# Tuning an antibody against a molybdopterin synthase sulfur carrier

The starting design is an antibody Fv whose heavy chain rests against its target, the molybdopterin synthase sulfur carrier subunit from a hydrothermal vent metagenome. All structures and binding outcomes here are predictions from modeled complexes, not measurements.

Target: MAIKILFFGILSSKTGTKETTAEVSGAATPLSDIIKELKERFPELPDGPFIYAVNEEQVATSHNIKDGDEIAIMPPFAGG

Starting design: VH: EVQLQESGPSLVKPSQTLSLTCSVTGVSLKFDFWNWIRKFPGNKFEYMGYIVYNVAYQYNPSLKSRISFTRDTSKNQFYLKLNSVTTEDTATYYCAILENDIWGAGTTVTVSS VL: DVVMTQSPVSLPVSLGDQASISCRSSQSLLDKDGDILLHWFLQKPGQSPKLLIYKASNRFSGVPDRFSGSGSGTDFTFKISRVEAEDLGVYFCFQSYAGPLTFGGGTKLEIK

The two are predicted to dock like this:
């Protein structure tokens, strides 16, 4: 099961990419678990705070992620 | 080549809503920060705010109660709406990607009865 | 809001002269990564703004080396080593350190 991750502003510079994918292995996978995996994959990611959205709707990190979701991770200011 | 072009009315009456469109070619709206800036008579610039990913906005606090931004990725356009305009909103309005120094040509809006 | 104070308001010069423009911010623009988030742009008559200097001292792509910027903390200077006719217009500083972005009042560079 694949999901898409979009990095905005300085996060794209820190990760070296505007987008990546991740795998989700079960129901009730919270966004916080995805963020943890992304920080392991991209250690240059700062700790936050960030704005998160799933399928163009702003969410909290407790939001459950499902197959095909698009996750946007944005700094609170342009350019970070 | 990336290009931005503002469009909308050149004249709006006081108390009405100003609606402007920025049409974008050469790049997708998906990833960048999409800014609105205006220049008043007398060479005074004011940052109005940005939209990113249709959910994250920063509005200048002085405009917060009257302003909103939206976008339409299918048309590759993003929009400014400014409610309850007065003559003090007369300005040239620009859309921009500030990180890349890409600006529209600007559109002059006069608020007059 | 961060207040940006720019001087002079008008700067008459002869072609070939050096020009110097001052910008002062109401607070430090130095971020935690060591970047100074103060920038300079020019607007020529009838044209859209053009970035010249970013992060206090870095020339943007395609900007001639006669343009330079310096300063730190709250006091910043923009210089043109030899003014050419194409340099005429209004110069602005602006800061991207704190929202909302704020601009200096502009300096009109004109031939005396």
């Amino acid at each position: 099961m694949a999901i898409k991750i979009l990095f905005f502003g300085i996060l794209s510079s820190k990760t070296g990419t505007k987008e990546t994918t991740a795998e989700v292995s079960g129901a009730a996978t919270p966004l916080s678990d995805i963020i943890k995996e992304l920080k392991e994959r991209f250690p240059e990611l700062p700790d936050g705070p960030f704005i998160y959205a799933v399928n163009e709707e702003q969410v909290a990190t407790s939001h459950n992620i499902k197959d095909g979701d698009e996750i946007a991770i944005m700094p609170p200011f342009a350019g970070g | 080549e990336v290009q931005l072009q503002e469009s909308g009315p050149s004249l709006v009456k006081p108390s009405q809503t100003l609606s402007l469109t920025c049409s974008v070619t050469g790049v997708s709206l998906k990833f960048d920060f999409w800014n609105w800036i205006r220049k008043f008579p007398g060479n005074k610039f004011e940052y109005m705010g940005y939209i990113v990913y249709n959910v994250a906005y920063q509005y200048n606090p002085s405009l917060k109660s009257r302003i909103s931004f939206t976008r339409d990725t299918s048309k590759n356009q993003f929009y400014l709406k400014l409610n309850s305009v007065t003559t003090e909103d007369t300005a040239t309005y620009y859309c921009a990607i500030l990180e890349n120094d890409i600006w529209g040509a600007g559109t002059t809006v006069t608020v007059s009865s | 809001d961060v207040v940006m104070t720019q001087s002079p308001v008008s700067l008459p010069v002869s072609l070939g002269d050096q020009a110097s423009i001052s910008c002062r911010s109401s607070q430090s623009l130095l971020d935690k990564d060591g970047d100074i988030l103060l920038h300079w742009f020019l607007q020529k008559p009838g044209q859209s703004p053009k970035l010249l200097i970013y992060k206090a001292s870095n020339r943007f792509s395609g900007v001639p080396d006669r343009f330079s910027g310096s300063g730190s903390g709250t006091d910043f200077t923009f210089k043109i080593s030899r003014v050419e006719a194409e340099d005429l217009g209004v110069y602005f500083c602006f800061q991207s350190y704190a929202g909302p972005l704020t601009f200096g009042g502009g300096t009109k560079l004109e031939i005396k």

Numbering runs sequentially along each chain, without an antibody numbering scheme. Binder residues are marked heavy or light, and all others belong to the target.

In CDR-H2, heavy V52 and Y53 cover a hydrophobic patch on the target's strands that includes F8 and M74. In CDR-H1, heavy F31 lies against L6 and K18, while heavy F33 reaches from F8 toward the C-terminal tail, P75 to G80. Heavy K30 forms a salt bridge with E70, and heavy R71, in the framework, forms one with E56. This design is the first lead, and each variant is built from and compared with the current lead.

## 1. Heavy F31D

Does the binder attach better in the model after heavy F31D? No, about as before.

The phenylalanine in CDR-H1 leans on L6 and K18, whereas the small, charged aspartate finds no steady partner. Neighboring heavy K30 also loses L6 and its salt bridge to E70, while heavy V55 picks up Q58. The contacts do not explain why these losses cost so little. The lead stays.

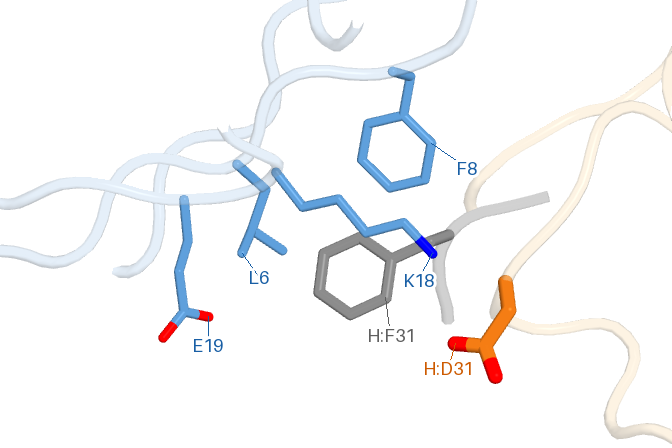
Heavy F31D near target L6, F8 and K18, with the old side chain in gray, the new one in orange and target residues in blue. Throughout, dashed lines are the polar contacts of just the one model drawn; a bond that most other predictions lack is treated as absent in the text.

## 2. Heavy Y53I and V55R

Are heavy Y53I and V55R predicted to weaken binding? Yes, greatly.

Heavy Y53 spreads across L6, F8, A53, E56, A72 and M74 and hydrogen bonds to E70. Heavy V55, in the same loop, touches E56, E57 and M74. The variant has no reliable pose and is dropped. Isoleucine lacks tyrosine's broad ring and hydroxyl, and arginine may be too bulky despite the nearby acids, so either could be responsible.

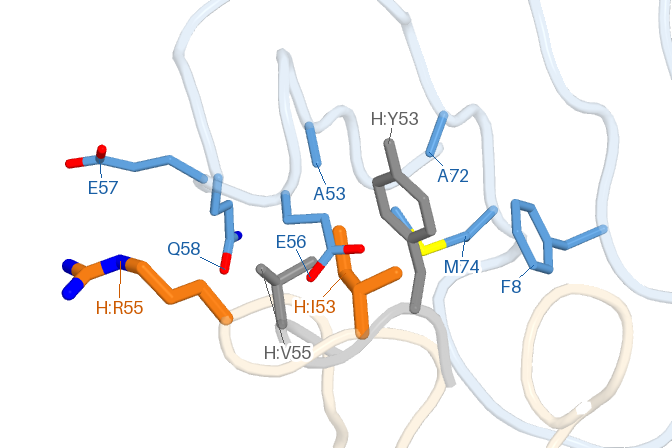
Heavy Y53I and V55R with target F8, A53, E56, E57 and M74.

## 3. Heavy F31L and Y50H

Would you expect heavy F31L and Y50H to help the binder engage? No, they should hinder it.

Heavy Y50, in CDR-H2, hydrogen bonds to the P76 backbone and rests on F77 and A78. A shorter histidine may not reach as far, and leucine removes the ring beside L6 and K18. With no dependable pose to inspect, these remain guesses. The lead is unchanged.

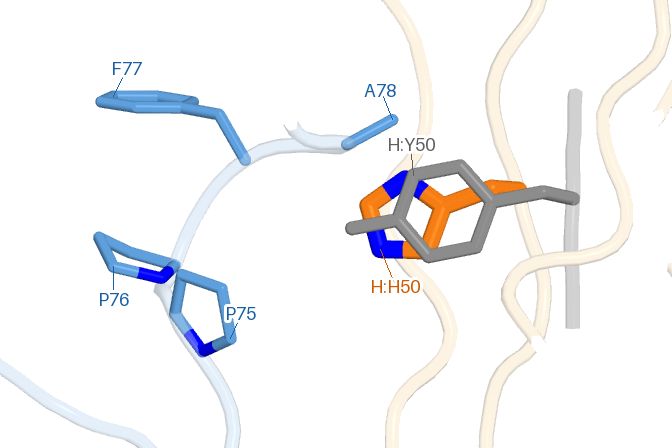
Heavy Y50H beside target P75, P76, F77 and A78.

## 4. Heavy F33Y

After heavy F33Y, is the binder predicted to attach better? Yes, far better.

The phenylalanine sits against F8, G9, P75 and A78. Tyrosine keeps F8, meets F77 and hydrogen bonds to the backbone of P75. Its added hydroxyl probably helps pin the tail while the ring stays on hydrophobic surface. Nearby, heavy F31 gains F8, heavy N54 gains E56 and heavy V55 gains Q58, although heavy Y50 lets go of A78. This variant becomes the current lead.

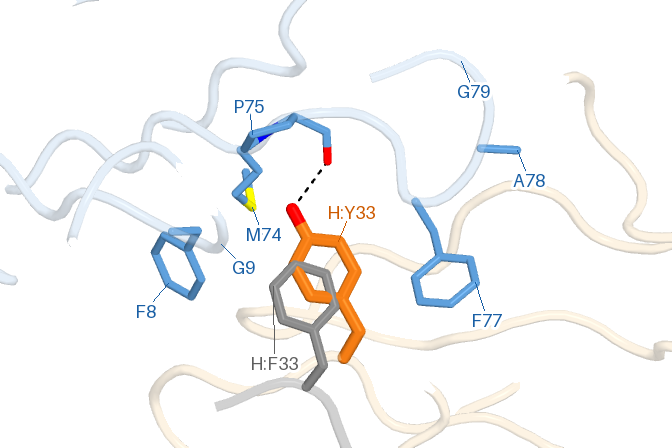
Heavy F33Y among target F8, G9, P75, F77 and A78.

## 5. Heavy F31L

Does heavy F31L by itself weaken predicted binding? Yes, it does.

Leucine touches the same L6, F8 and K18 as phenylalanine, but heavy K30, N54 and V55 lose their contacts with L6, E56 and Q58, respectively. The cost may lie in how the surrounding loops settle. A simple need for a ring fits poorly, since aspartate was tolerated here in the starting design. The lead keeps heavy F31.

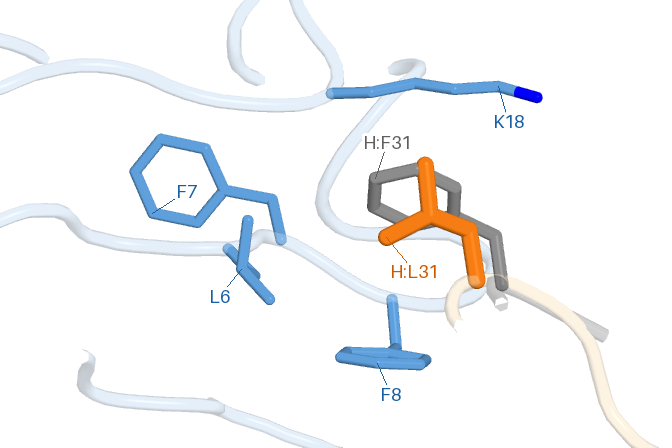
Heavy F31L next to target L6, F7, F8 and K18.

## 6. Heavy N54Y

Should heavy N54Y help the binder engage its target? No, it is expected to hinder engagement.

Both side chains lie against E56, so the larger ring in CDR-H2 finds no new partner. Heavy K30 and F31 both lose L6, suggesting that the bulk disturbs how CDR-H1 sits. A new salt bridge from light D33 to K14 apparently does not compensate, and the asparagine stays.

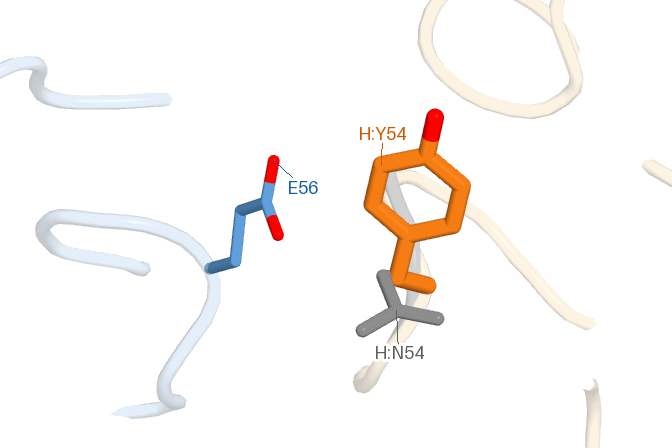
Heavy N54Y beside target E56.

## 7. Heavy Y33R and Y53L

With heavy Y33R and Y53L, does the modeled binder attach better? No, far less well.

Both tyrosines combine ring packing around F8 with a hydrogen bond, heavy Y33 to the P75 backbone and heavy Y53 to E70. Arginine brings charge to a hydrophobic site, and leucine's side chain cannot hydrogen bond. No trustworthy pose emerges, and the two effects cannot be separated. The lead retains both tyrosines.

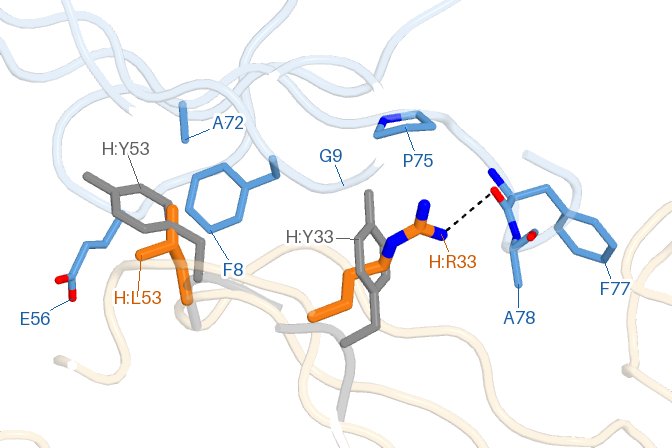
Heavy Y53L and Y33R with target F8, E56, A72, P75 and F77.

## 8. Heavy V55I and Q58D

Do heavy V55I and Q58D weaken binding in the model? No, they strengthen it.

In the current lead, heavy V55 touches only the target's Q58. Isoleucine also reaches A53 and M74, plausibly filling out the hydrophobic patch. Heavy Q58 only grazes the tail, and aspartate makes no lasting contact. Heavy Y59 picks up F77 as heavy Y50 loses it. Neither replacement is tested alone, so they share the credit and both enter the lead.

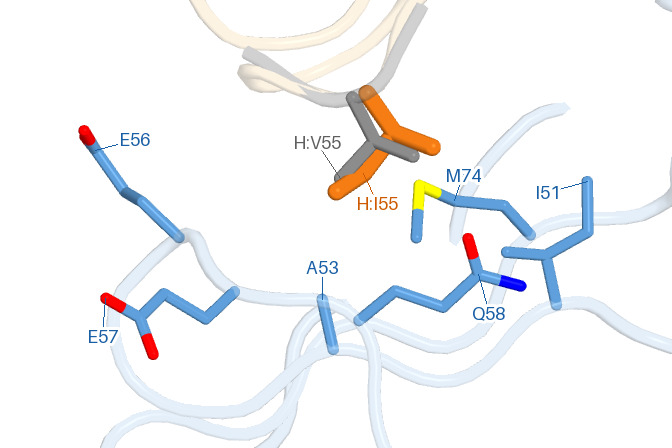
Heavy V55I among target A53, E56, E57, Q58 and M74.

## 9. Heavy A56P and Y57L

Would you expect heavy A56P and Y57L to aid engagement? Yes, they should help.

Tyrosine merely brushes I51, while leucine settles against it, a natural pairing of aliphatic side chains. Neither alanine nor proline holds a target contact, though proline may stiffen CDR-H2. Heavy Y50 moves its hydrogen bond from the P76 backbone to that of F77, and heavy K30 regains L6, lost in the previous variant. Both replacements are carried forward, their separate contributions unknown.

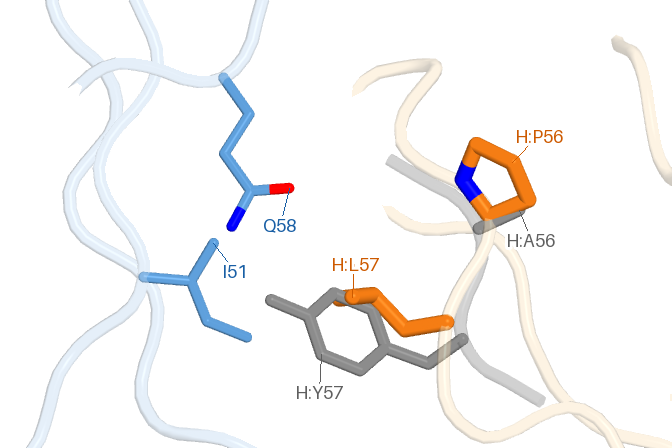
Heavy Y57L and A56P near target I51 and Q58.

## 10. Light F60A

Is the binder expected to attach better after light F60A? No, about the same.

This CDR-L2 position has no steady contact with the target as either phenylalanine or alanine, which probably explains why removing the ring matters so little. The current lead stands.

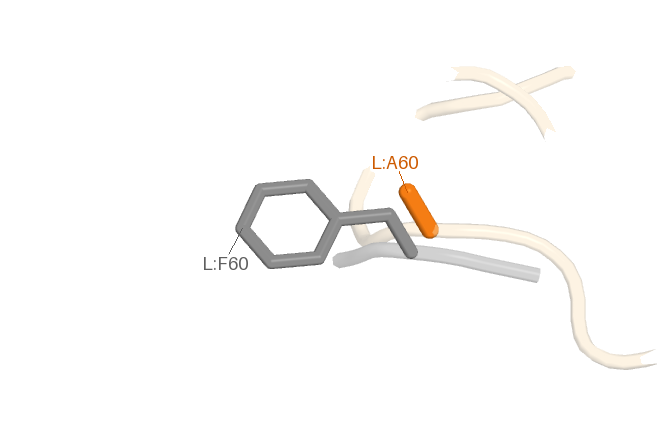
Light F60A, with no target residue close enough to draw.

## 11. Heavy Y33Q and light L101A

Are heavy Y33Q and light L101A expected to weaken binding? Yes, by a wide margin.

Heavy Y33 and light L101, in CDR-L3, both press on F77. Glutamine only skims G9 and the tail, without the hydrogen bond to P75, and alanine no longer reaches the target. The binder shifts, and heavy F31 loses F8. Removing support from F77 in both chains is a likely cause. Neither replacement is kept.

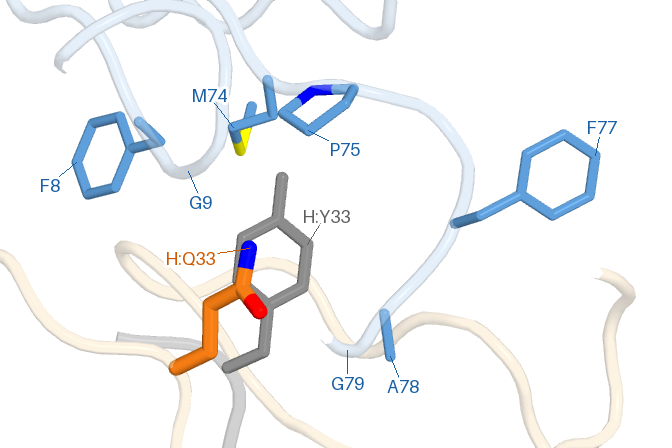
Heavy Y33Q near target F8, G9, P75, F77 and A78.

## 12. Heavy D32A

Is heavy D32A predicted to help engagement? No, it should hinder it.

Neither side chain has a stable target contact, and the only change at the interface is that light D31 now touches G80. The contacts do not account for the result. Aspartate may help shape CDR-H1 between heavy F31 and Y33, and it remains in the lead.

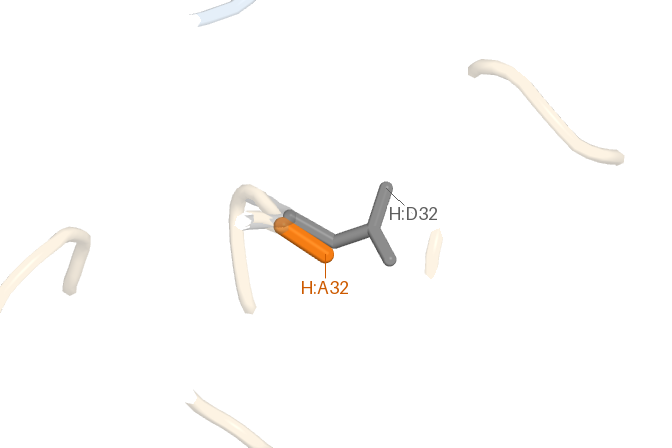
Heavy D32A, with no target residue near enough to show.

## 13. Heavy Y33M and L57M

Do heavy Y33M and L57M make the modeled binder attach better? No, much less well.

Heavy M57 still meets I51, as leucine does. Heavy M33 touches P75 and A78 but gives up tyrosine's packing on F8 and F77 and its backbone hydrogen bond. The pose moves, and heavy L98 in CDR-H3 loses F77. The contacts point toward the missing tyrosine, though the pairing prevents proof. The lead holds.

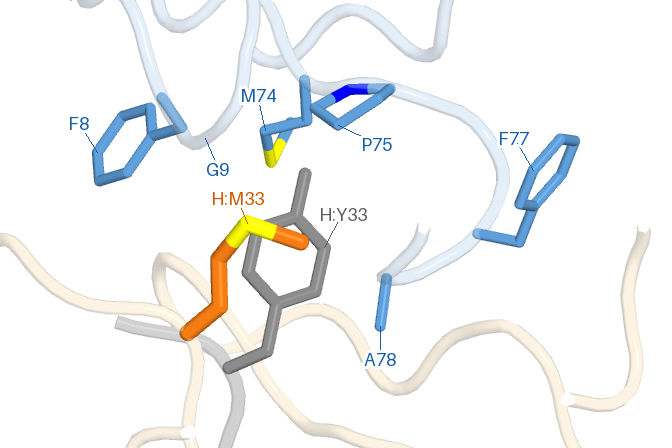
Heavy Y33M alongside target F8, M74, P75, F77 and A78.

## 14. Heavy N54D and light A98L

Do heavy N54D and light A98L weaken predicted binding? Yes, sharply.

Heavy N54 lies against E56, where aspartate would put like charges together. Light A98, in CDR-L3, has only a glancing contact with A78, and leucine might crowd the tail. The model finds no convincing pose, so both explanations are tentative. The variant is set aside.

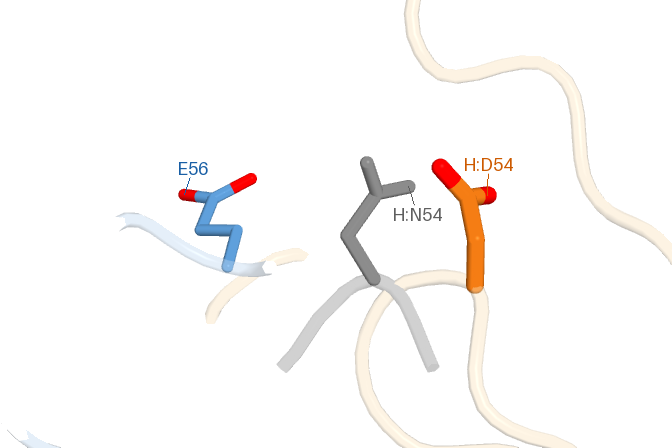
Heavy N54D next to target E56.

## 15. Heavy Y33A and I55L

Would you expect heavy Y33A and I55L to help the binder engage? No, they should hinder it badly.

Alanine keeps none of tyrosine's contacts with F8, P75 and F77. Heavy I55 touches A53, E57 and Q58 in the current lead, while the differently branched leucine touches Q58 and M74. The binder changes position, and heavy Y50 loses its hydrogen bond to F77. The emptied tyrosine site is the likelier culprit, but leucine may contribute. Neither is adopted.

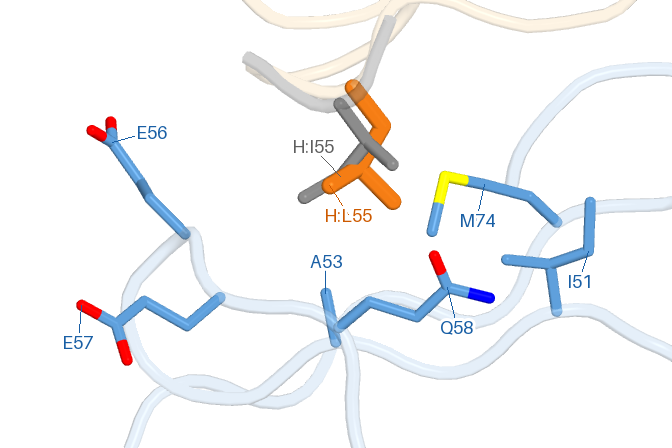
Heavy I55L amid target A53, E57, Q58 and M74.

## 16. Heavy Y50W and L98F

After heavy Y50W and L98F, is attachment predicted to improve? No, it becomes much poorer.

Tryptophan covers P76, F77 and A78 but lacks tyrosine's hydrogen bond to the F77 backbone. Phenylalanine fails to keep heavy L98's contact with F77. Heavy Y33 loses F77 too, and light Y97 loses its backbone hydrogen bond with G80. Together, the larger rings seem to disturb the tail's fit. The lead is retained.

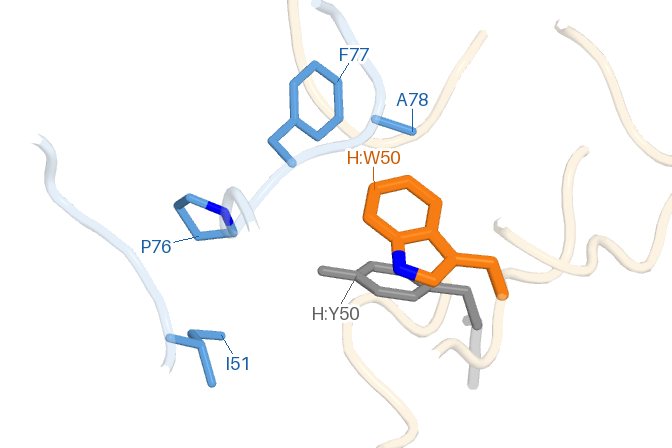
Heavy Y50W by target P76, F77 and A78.

## 17. Heavy Y33V and L98M

Do heavy Y33V and L98M weaken the modeled binding? Yes, substantially.

Valine barely reaches G9 and A78, giving up tyrosine's hold on F8, P75 and F77. Methionine loses leucine's contact with F77. The pose slides, with heavy Y50 now hydrogen bonding to the P75 backbone and heavy F31 leaving F8 and K18. Poorer packing around F77 is a plausible cause, to which both may contribute. The lead is unchanged.

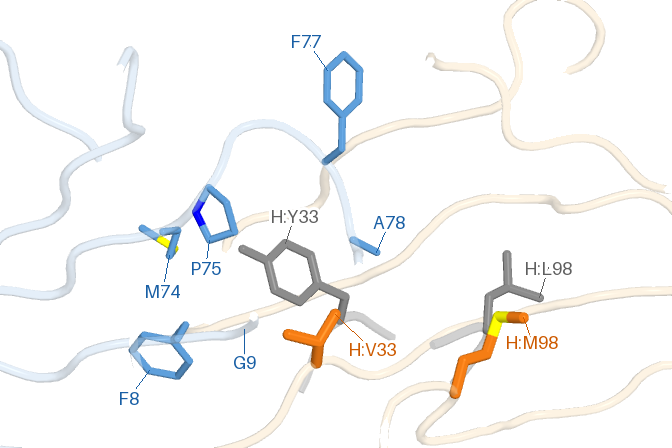
Heavy Y33V and L98M around target F8, G9, P75, F77 and A78.

## What this target wants

The best design is variant 9, carrying heavy F33Y, V55I, A56P, Y57L and Q58D. It has a confidently modeled interface and is predicted to bind far better than the start.

Final design: VH: EVQLQESGPSLVKPSQTLSLTCSVTGVSLKFDYWNWIRKFPGNKFEYMGYIVYNIPLDYNPSLKSRISFTRDTSKNQFYLKLNSVTTEDTATYYCAILENDIWGAGTTVTVSS VL: DVVMTQSPVSLPVSLGDQASISCRSSQSLLDKDGDILLHWFLQKPGQSPKLLIYKASNRFSGVPDRFSGSGSGTDFTFKISRVEAEDLGVYFCFQSYAGPLTFGGGTKLEIK

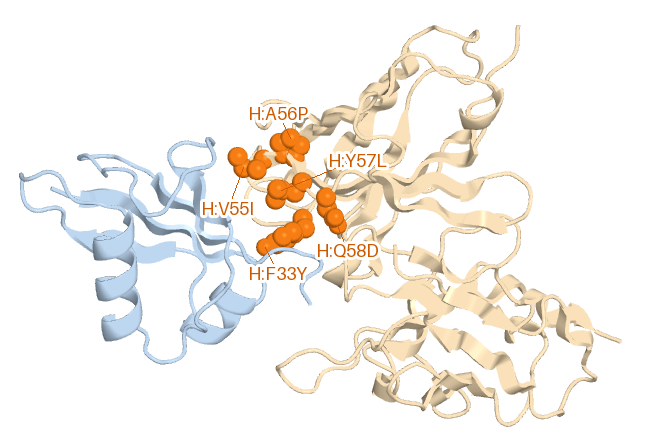
The whole final complex, with the target in pale blue, the binder in pale orange and side chains that differ from the start as orange spheres.

The predictions favor a binder that covers the hydrophobic strands around L6 and F8 while holding the tail. Tyrosine at heavy 33 has the clearest support, with ring packing on F8 and F77 and a hydrogen bond to the P75 backbone. Tyrosines at heavy 53 and 50 likewise combine packing with hydrogen bonds, to E70 and the F77 backbone, although they were only replaced in pairs of changes.

Aliphatic side chains suit the surroundings: heavy V52 on F8 and M74, heavy I55 by A53, heavy L57 on I51, and heavy L98 and light L101 on F77. At the edges, heavy K30 and R71 pair with E70 and E56, and light Y97 holds G80 through its backbone.

The models favor keeping heavy F31 over leucine, heavy N54 over tyrosine, and heavy D32 over alanine, even though that aspartate has no steady target contact. On the less certain evidence of paired replacements, they also argue against giving up the interface tyrosines, placing an acid beside E56, or crowding the tail with larger rings.